Engineer: The target is an Arm DNA-binding domain-containing protein from Enterobacteriaceae, possibly just one domain of it.

Target sequence: MPPEEQKIINNQMIKSLEARSKPYKFSIGRGLFLLVNPTGSKCWRMKYRINGKEKSIAFGTWPDVTIN

Starting nanobody, numbered sequentially: QVQLQESGGGLVQAGGSLRLSCAASGRGFSSYDFGWFRQAPGKEREFVAAILRHYGPTKYVDSVKGRFTISRDNSKNTVYLEMNSLKPEDTAVYYCGATTKLSSKIWSTKLYSYWGQGTQVTVSS

Backbone model:
């Protein structure tokens, strides 16, 4: 029986995210995502809703802000 | 509305360890971000660590990185600060704060709407 692969969201996996020519989002869940910039920076953002409009706010970069 | 109560402070020798707890009562623990702050006599309350809602991203002030660990247990409505390798300069009253506001300034006391009464940590040389 082959071993089942499990996706674990941790700092090792985040470190492996590669920059692309355009910014892209890597979703964590529950509105939390990383914005991976072409420069290689990985910015934490949280989606939220105000008056029916979806917005997001930045609250630091990886690895200054990490995940447990 | 949330009510916060810190515990676990005390007197400890330099190099020692303490674990602080912040018990939260009221609704919506999982919707709050939490921060630990500390205040030494004659100084302003300063940021120590924060843990965000849901998956718990964390940030630390540089002086405690590698020594302190913030965590949260949503099943117990409790936030922890595990403090290792304590130094005399860590002596302070430690406060937990809570907020539902989203902000990039998680280090700022102004972000936090709810506060505990504090717990004293004294590190002797």
């Amino acid at each position: 029986m082959p071993p089942e692969e499990q996706k674990i969201i941790n700092n090792q996996m985040i470190k492996s995210l590669e920059a692309r020519s355009k910014p892209y989002k890597f979703s964590i869940g529950r509105g939390l995502f990383l914005l991976v910039n072409p420069t290689g920076s990985k910015c934490w953002r949280m989606k939220y809703r105000i008056n029916g409009k979806e917005k997001s706010i930045a609250f630091g970069t990886w690895p200054d802000v990490t995940i447990n | 509305q949330v009510q916060l109560q810190e515990s676990g402070g005390g007197l400890v020798q330099a190099g020692g360890s303490l674990r602080l707890s912040c018990a939260a009562s009221g609704r919506g623990f999982s919707s709050y971000d939490f921060g630990w702050f500390r205040q030494a006599p004659g100084k302003e309350r300063e940021f120590v660590a924060a843990i965000l809602r849901h998956y718990g991203p964390t940030k630390y002030v540089d002086s405690v990185k590698g020594r302190f660990t913030i965590s949260r247990d949503n099943s117990k409505n409790t936030v922890y600060l595990e403090m290792n390798s304590l130094k005399p300069e860590d002596t302070a009253v430690y406060y937990c704060g809570a907020t539902t506001k989203l902000s990039s300034k998680i280090w700022s006391t102004k972000l936090y709407s709810y506060w505990g009464q504090g717990t004293q940590v004294t590190v002797s040389s």

Analyst: Every structure and outcome here is computed, not measured.

Engineer: The first trial is H54Y in the binder's CDR2, where histidine rests against target R30. True or false: this variant is predicted to outperform the starting design.

Analyst: False, it is predicted to underperform. No reliable bound arrangement emerges, so its contacts are unknown. The larger tyrosine ring may be hard to accommodate there.

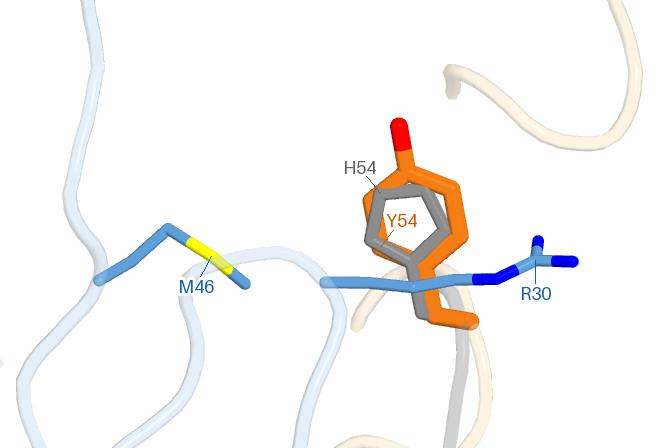
H54Y is overlaid on the starting pose near target R30 and M46, with the old side chain gray, the new one orange and target residues blue. Throughout, dashed lines are the polar contacts of just the one model drawn; the text counts only contacts that most of the models share.

Engineer: Binder I51, also in CDR2, has no consistent contact with the target. Which way does predicted binding move with I51R?

Analyst: Downward, and the model cannot place the binder with confidence. No lost contact explains that, but isoleucine may support the loop from within, a job ill suited to charged arginine.

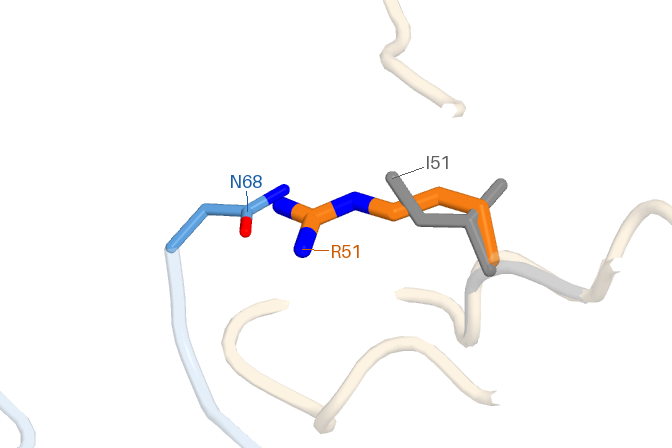
I51R is overlaid on the starting pose near target N68.

Engineer: Binder K59 in CDR2 forms a salt bridge with target D64 and lies against target V65. What is the predicted verdict on K59W?

Analyst: Detrimental, with no dependable pose. Tryptophan cannot pair with the aspartate's charge, so the swap probably trades a useful attraction for awkward bulk.

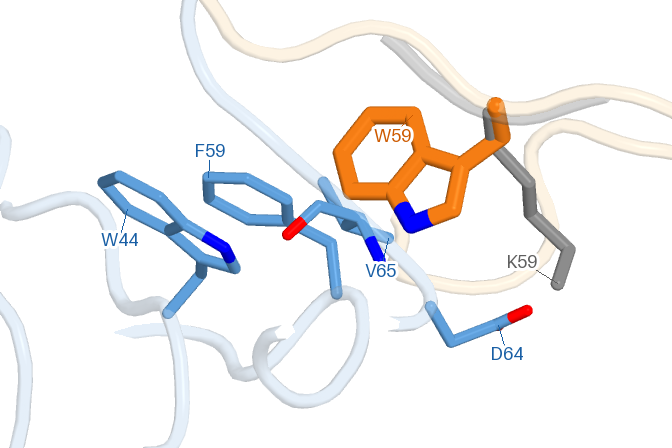
K59W is overlaid on the starting pose beside target W44, F59, D64 and V65.

Engineer: Binder Y55 in CDR2 spreads across target I28, G29, R30 and L32. How does predicted affinity change with Y55D?

Analyst: It falls, and the docking becomes uncertain. Aspartate could in principle pair with the arginine, but this patch is largely nonpolar and seems to prefer a broad ring.

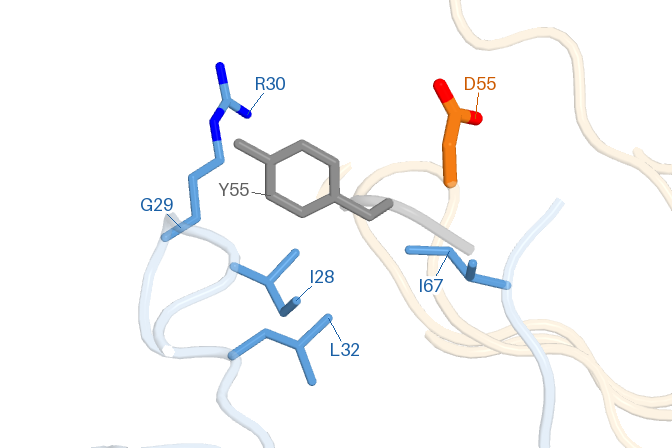
Y55D is overlaid on the starting pose beside target I28, G29, R30, L32 and I67.

Engineer: In CDR3, binder S103 only grazes target I57, A58 and F59. Does S103W disrupt the modelled association?

Analyst: No, it is essentially unaffected. Even tryptophan merely brushes target I57 and F59, suggesting there is no pocket here to fill. The starting design remains the current lead.

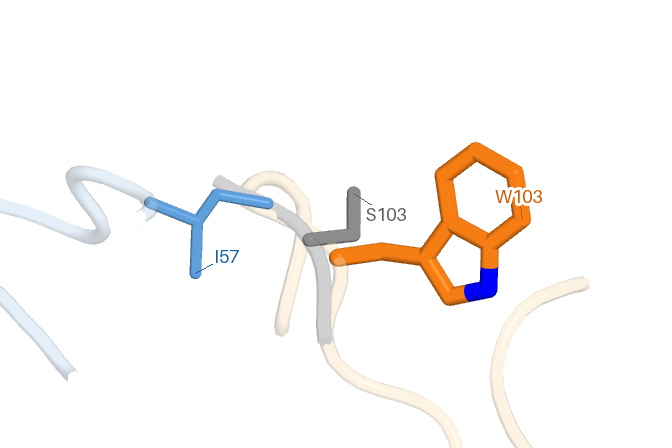
S103W is shown beside target I57.

Engineer: Back in CDR2, binder P57 sits against target L32 and F59. Is it true that P57Q would leave predicted binding unaffected?

Analyst: No, it would drop, and no convincing complex forms in the model. Glutamine's polar amide is probably a poor partner for those greasy side chains.

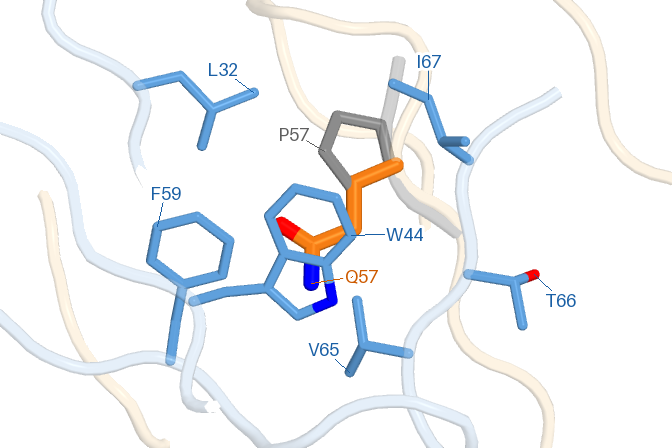
P57Q is overlaid on the starting pose among target L32, W44, F59, V65, T66 and I67.

Engineer: Binder T58 in CDR2 has a backbone-to-backbone hydrogen bond with target T66, plus another hydrogen bond to that residue. True or false: T58V is predicted to outperform the current lead.

Analyst: True, and it becomes the current lead. Valine keeps the backbone bond, loses the other, and nestles against target T66 and N68. The extra bond appears dispensable, though these contacts alone may not explain the gain.

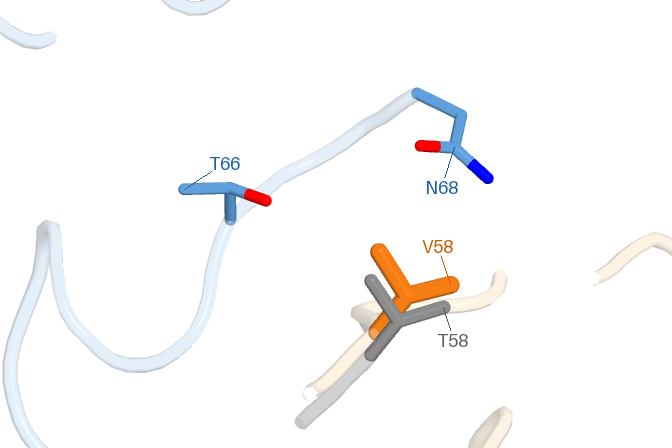
T58V is shown beside target T66 and N68.

Engineer: Binder R53 in CDR2 makes only glancing contact with target M46. In which direction does R53G shift predicted binding?

Analyst: Sharply downward, with no trustworthy pose. So faint a contact hardly accounts for that. Glycine may loosen the loop, or the arginine may help hold it in shape.

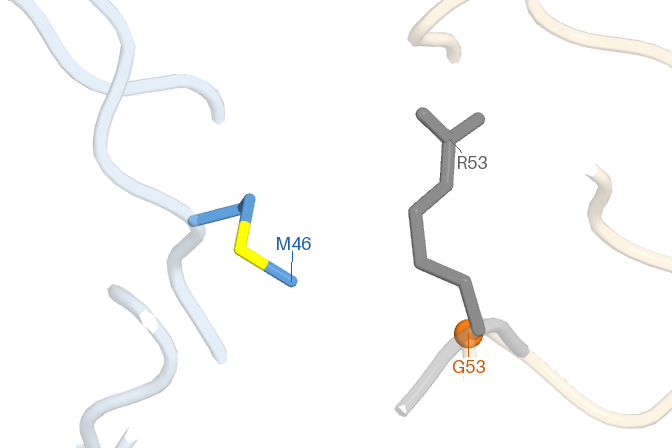
R53G is overlaid on the current lead's pose near target M46.

Engineer: In the current lead, binder P57 touches target L32, W44 and F59. What is the predicted verdict on P57L?

Analyst: Beneficial, so it joins T58V in the current lead. Leucine contacts target L32, W44, V65 and I67, while binder H54 shifts from target R30 to M46. A longer nonpolar side chain likely fills this hydrophobic hollow more fully.

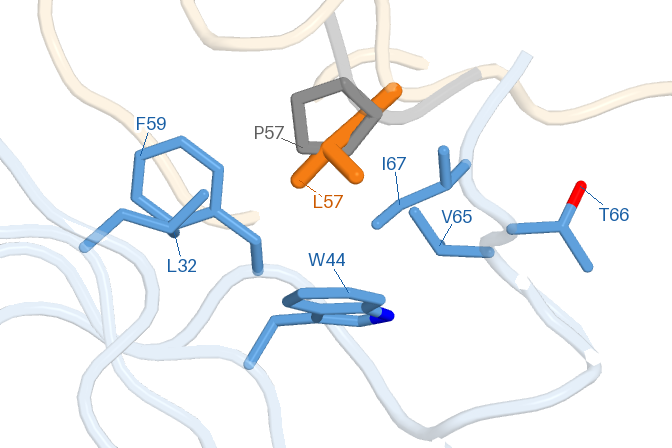
P57L is shown among target L32, W44, F59, V65, T66 and I67.

Engineer: Take binder L57, with those contacts to target L32, W44, V65 and I67. Describe the change in predicted affinity from L57A.

Analyst: It falls steeply. Alanine just skims target V65, T66 and I67, and no longer reaches L32 or W44. Being nonpolar is apparently insufficient without the size to fill the space.

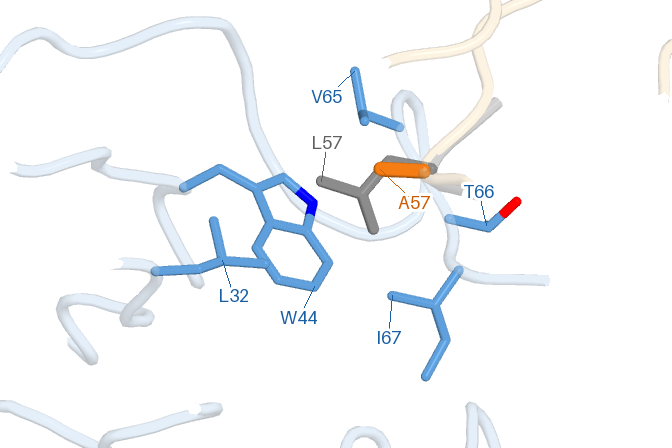
L57A is shown among target L32, W44, V65, T66 and I67.

Engineer: Next comes L52Q/L57M. Binder L52 in CDR2 leans on target F59, and binder L57 occupies the hollow. Does the pair disrupt the modelled association?

Analyst: Yes, severely. Glutamine still meets target F59, and methionine touches target L32, W44, F59, V65, T66 and I67, so the contacts don't explain the loss. A polar amide against the ring or methionine's flexibility could be costly, but the swaps can't be separated.

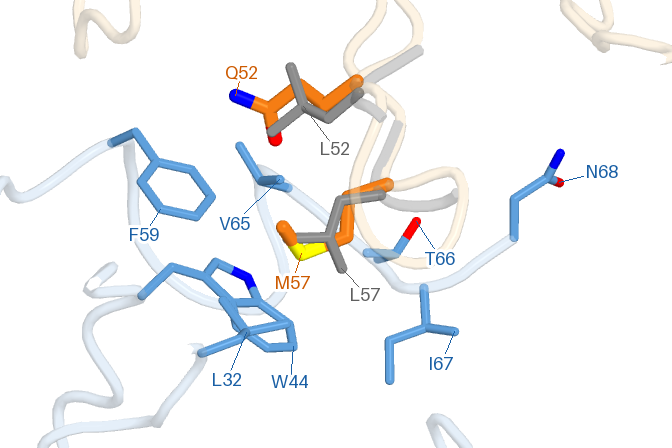
L52Q/L57M is shown among target L32, W44, F59, V65, T66, I67 and N68.

Engineer: Is it true that L57Q, replacing the binder leucine that meets target L32, W44, V65 and I67, would leave predicted binding unaffected?

Analyst: No, it would drop heavily, leaving no credible pose. Glutamine is close to leucine in size, which points to polarity as the problem.

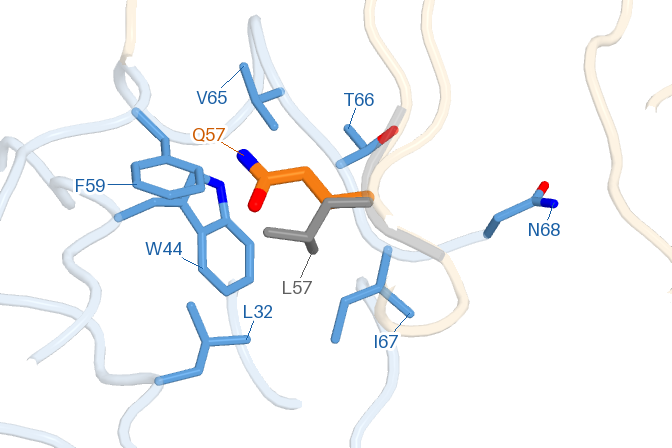
L57Q is overlaid on the current lead's pose among target L32, W44, F59, V65, T66, I67 and N68.

Engineer: Binder V58 bonds to target T66 through the backbone and rests on target N68. True or false: V58S is predicted to outperform the current lead.

Analyst: False, the two roughly tie, and valine stays. Serine keeps the backbone bond but loses the N68 contact, while binder H54 picks up target F59. The backbone pairing seems to matter more than a nonpolar side chain, leaving valine's earlier advantage over threonine unexplained.

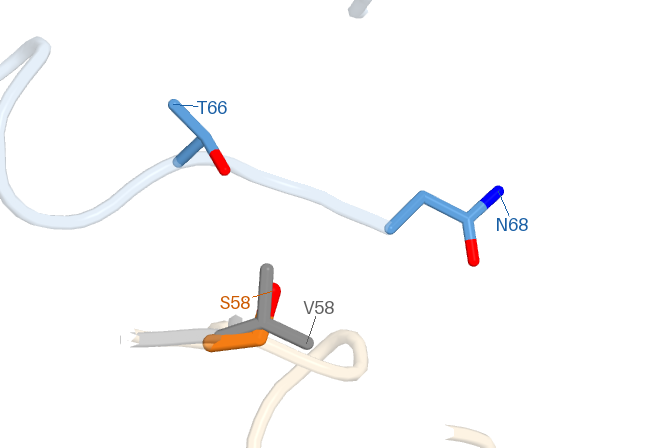
V58S is shown beside target T66 and N68.

Engineer: Binder Y55 now covers target I28, G29 and L32, and binder S103 lightly touches target I57 and A58. Which way does Y55P/S103G move predicted binding?

Analyst: A long way down. Proline retains only target L32, and glycine just brushes target F59. Losing the ring's coverage is a plausible cause, consistent with Y55D, although either swap could also alter its loop's shape.

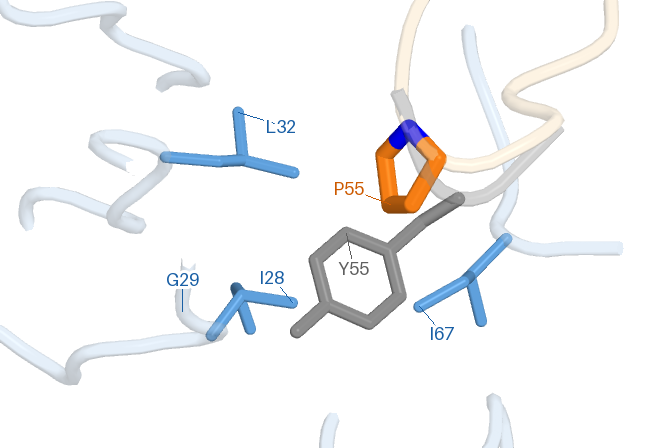
Y55P, from the Y55P/S103G pair, is shown beside target I28, G29, L32 and I67.

Engineer: What is the predicted verdict on L57S, which replaces the binder leucine seated against target L32, W44, V65 and I67?

Analyst: Strongly detrimental, and the binder finds no settled position. Serine is both small and polar, probably combining the shortcomings of alanine and glutamine.

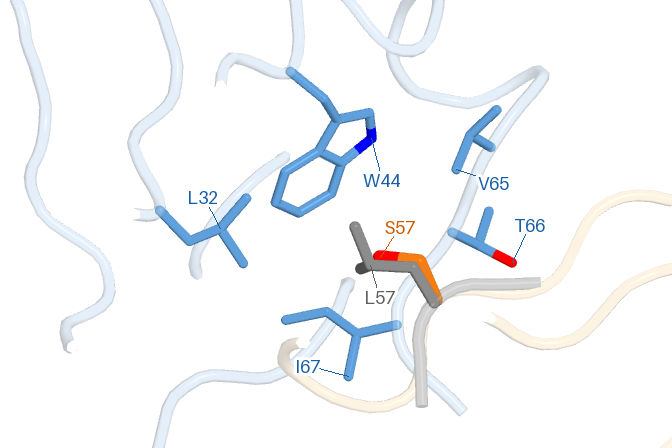
L57S is overlaid on the current lead's pose among target L32, W44, V65, T66 and I67.

Engineer: Binder Y55 lies over target I28, G29 and L32, and its neighbor G56 shares a backbone hydrogen bond with target N68. How does predicted affinity respond to Y55N/G56L?

Analyst: It falls. Asparagine gives up the tyrosine's contacts and hydrogen-bonds to target N68. Leucine keeps the backbone bond and reaches target L32, while binder H54 returns from target M46 to R30. The new contacts may not repay the missing ring, but neither swap is tested alone.

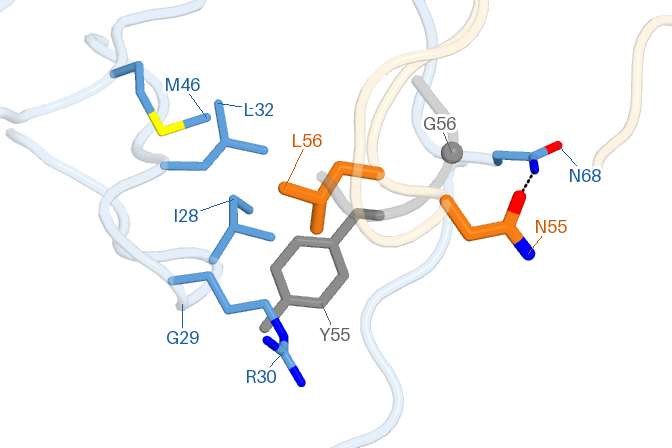
Y55N/G56L is shown among target I28, G29, R30, L32, M46 and N68.

Engineer: Binder L52 touches target F59, while binder V58 pairs with the backbone of target T66 and contacts N68. Does L52K/V58A disrupt the modelled association?

Analyst: Yes, badly, and no pose is reliable. Since binder position 58 tolerates small serine, I suspect the charged lysine beside target F59, though this pair cannot establish that.

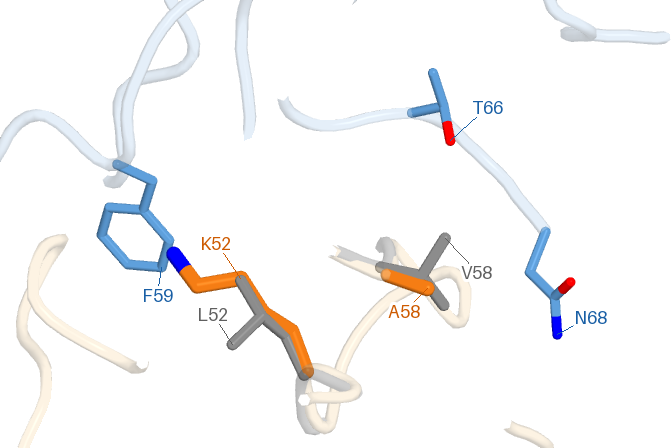
L52K/V58A is overlaid on the current lead's pose near target F59, T66 and N68.

Engineer: Consider L52F/G56N, again with binder L52 against target F59 and binder G56 bonded to the backbone of target N68. Is it true that predicted binding would be unaffected?

Analyst: No, it would rise, and both swaps enter the current lead. Phenylalanine contacts target F59 and also V65, while asparagine preserves the backbone bond. The broader ring plausibly covers more nonpolar surface, but the credit belongs to the pair.

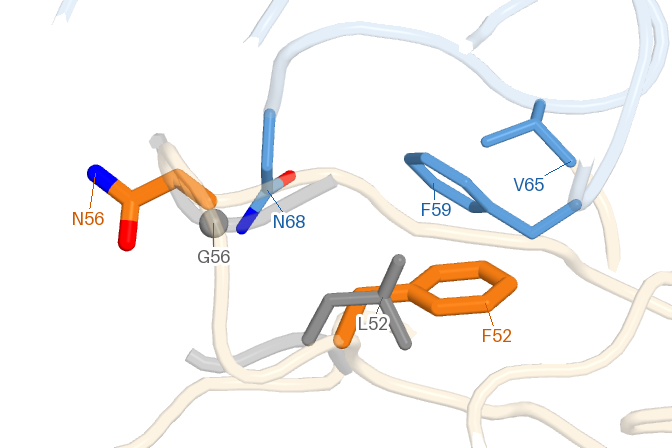
L52F/G56N is shown beside target F59, V65 and N68.

Engineer: Which design comes out best overall?

Analyst: The one carrying L52F/G56N/P57L/T58V. It has a confidently modelled interface and is predicted to bind far better than the start.

Final sequence: QVQLQESGGGLVQAGGSLRLSCAASGRGFSSYDFGWFRQAPGKEREFVAAIFRHYNLVKYVDSVKGRFTISRDNSKNTVYLEMNSLKPEDTAVYYCGATTKLSSKIWSTKLYSYWGQGTQVTVSS

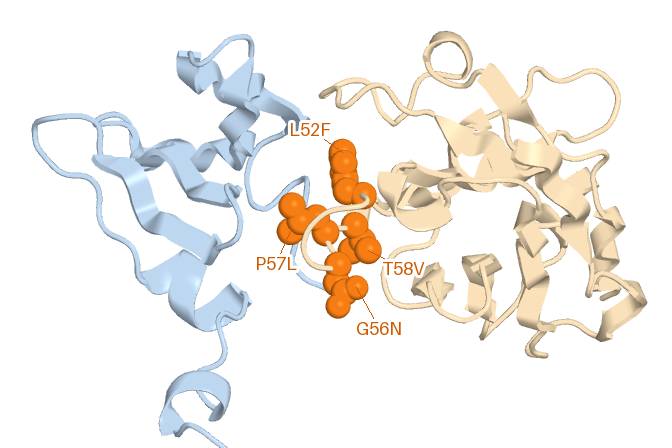
The final complex shows the target in pale blue, the binder in pale orange and the side chains changed from the start as orange spheres.

Engineer: What does this target want from a binder?

Analyst: The predictions favor nonpolar coverage, mostly from CDR2. The clearest preference is leucine at binder position 57, which in the final design meets target L32, W44, F59, V65 and I67. They also favor tyrosine at binder 55 over target I28 and L32, and phenylalanine at binder 52 against target F59 and V65, though that is only tested alongside G56N. From CDR3, binder L102 contacts target M46, I57 and F59, and binder S104 touches target F59, but neither is varied.

Polar links complete the modelled interface. Binder positions 56 and 58 pair their backbones with target N68 and T66, with valine or serine serving about equally at 58. Binder I70 adds a backbone hydrogen bond to target N68, and binder K59 supplies a positive charge for target D64.

The predictions argue against small or polar residues at binder 57, giving up the ring at 55 or the charge at 59, and, less certainly, polar or charged residues at 52. Extra bulk brings no predicted gain at binder 103 and a loss with tyrosine at 54. Binder I51 and R53 also look worth keeping, despite having little direct contact with the target.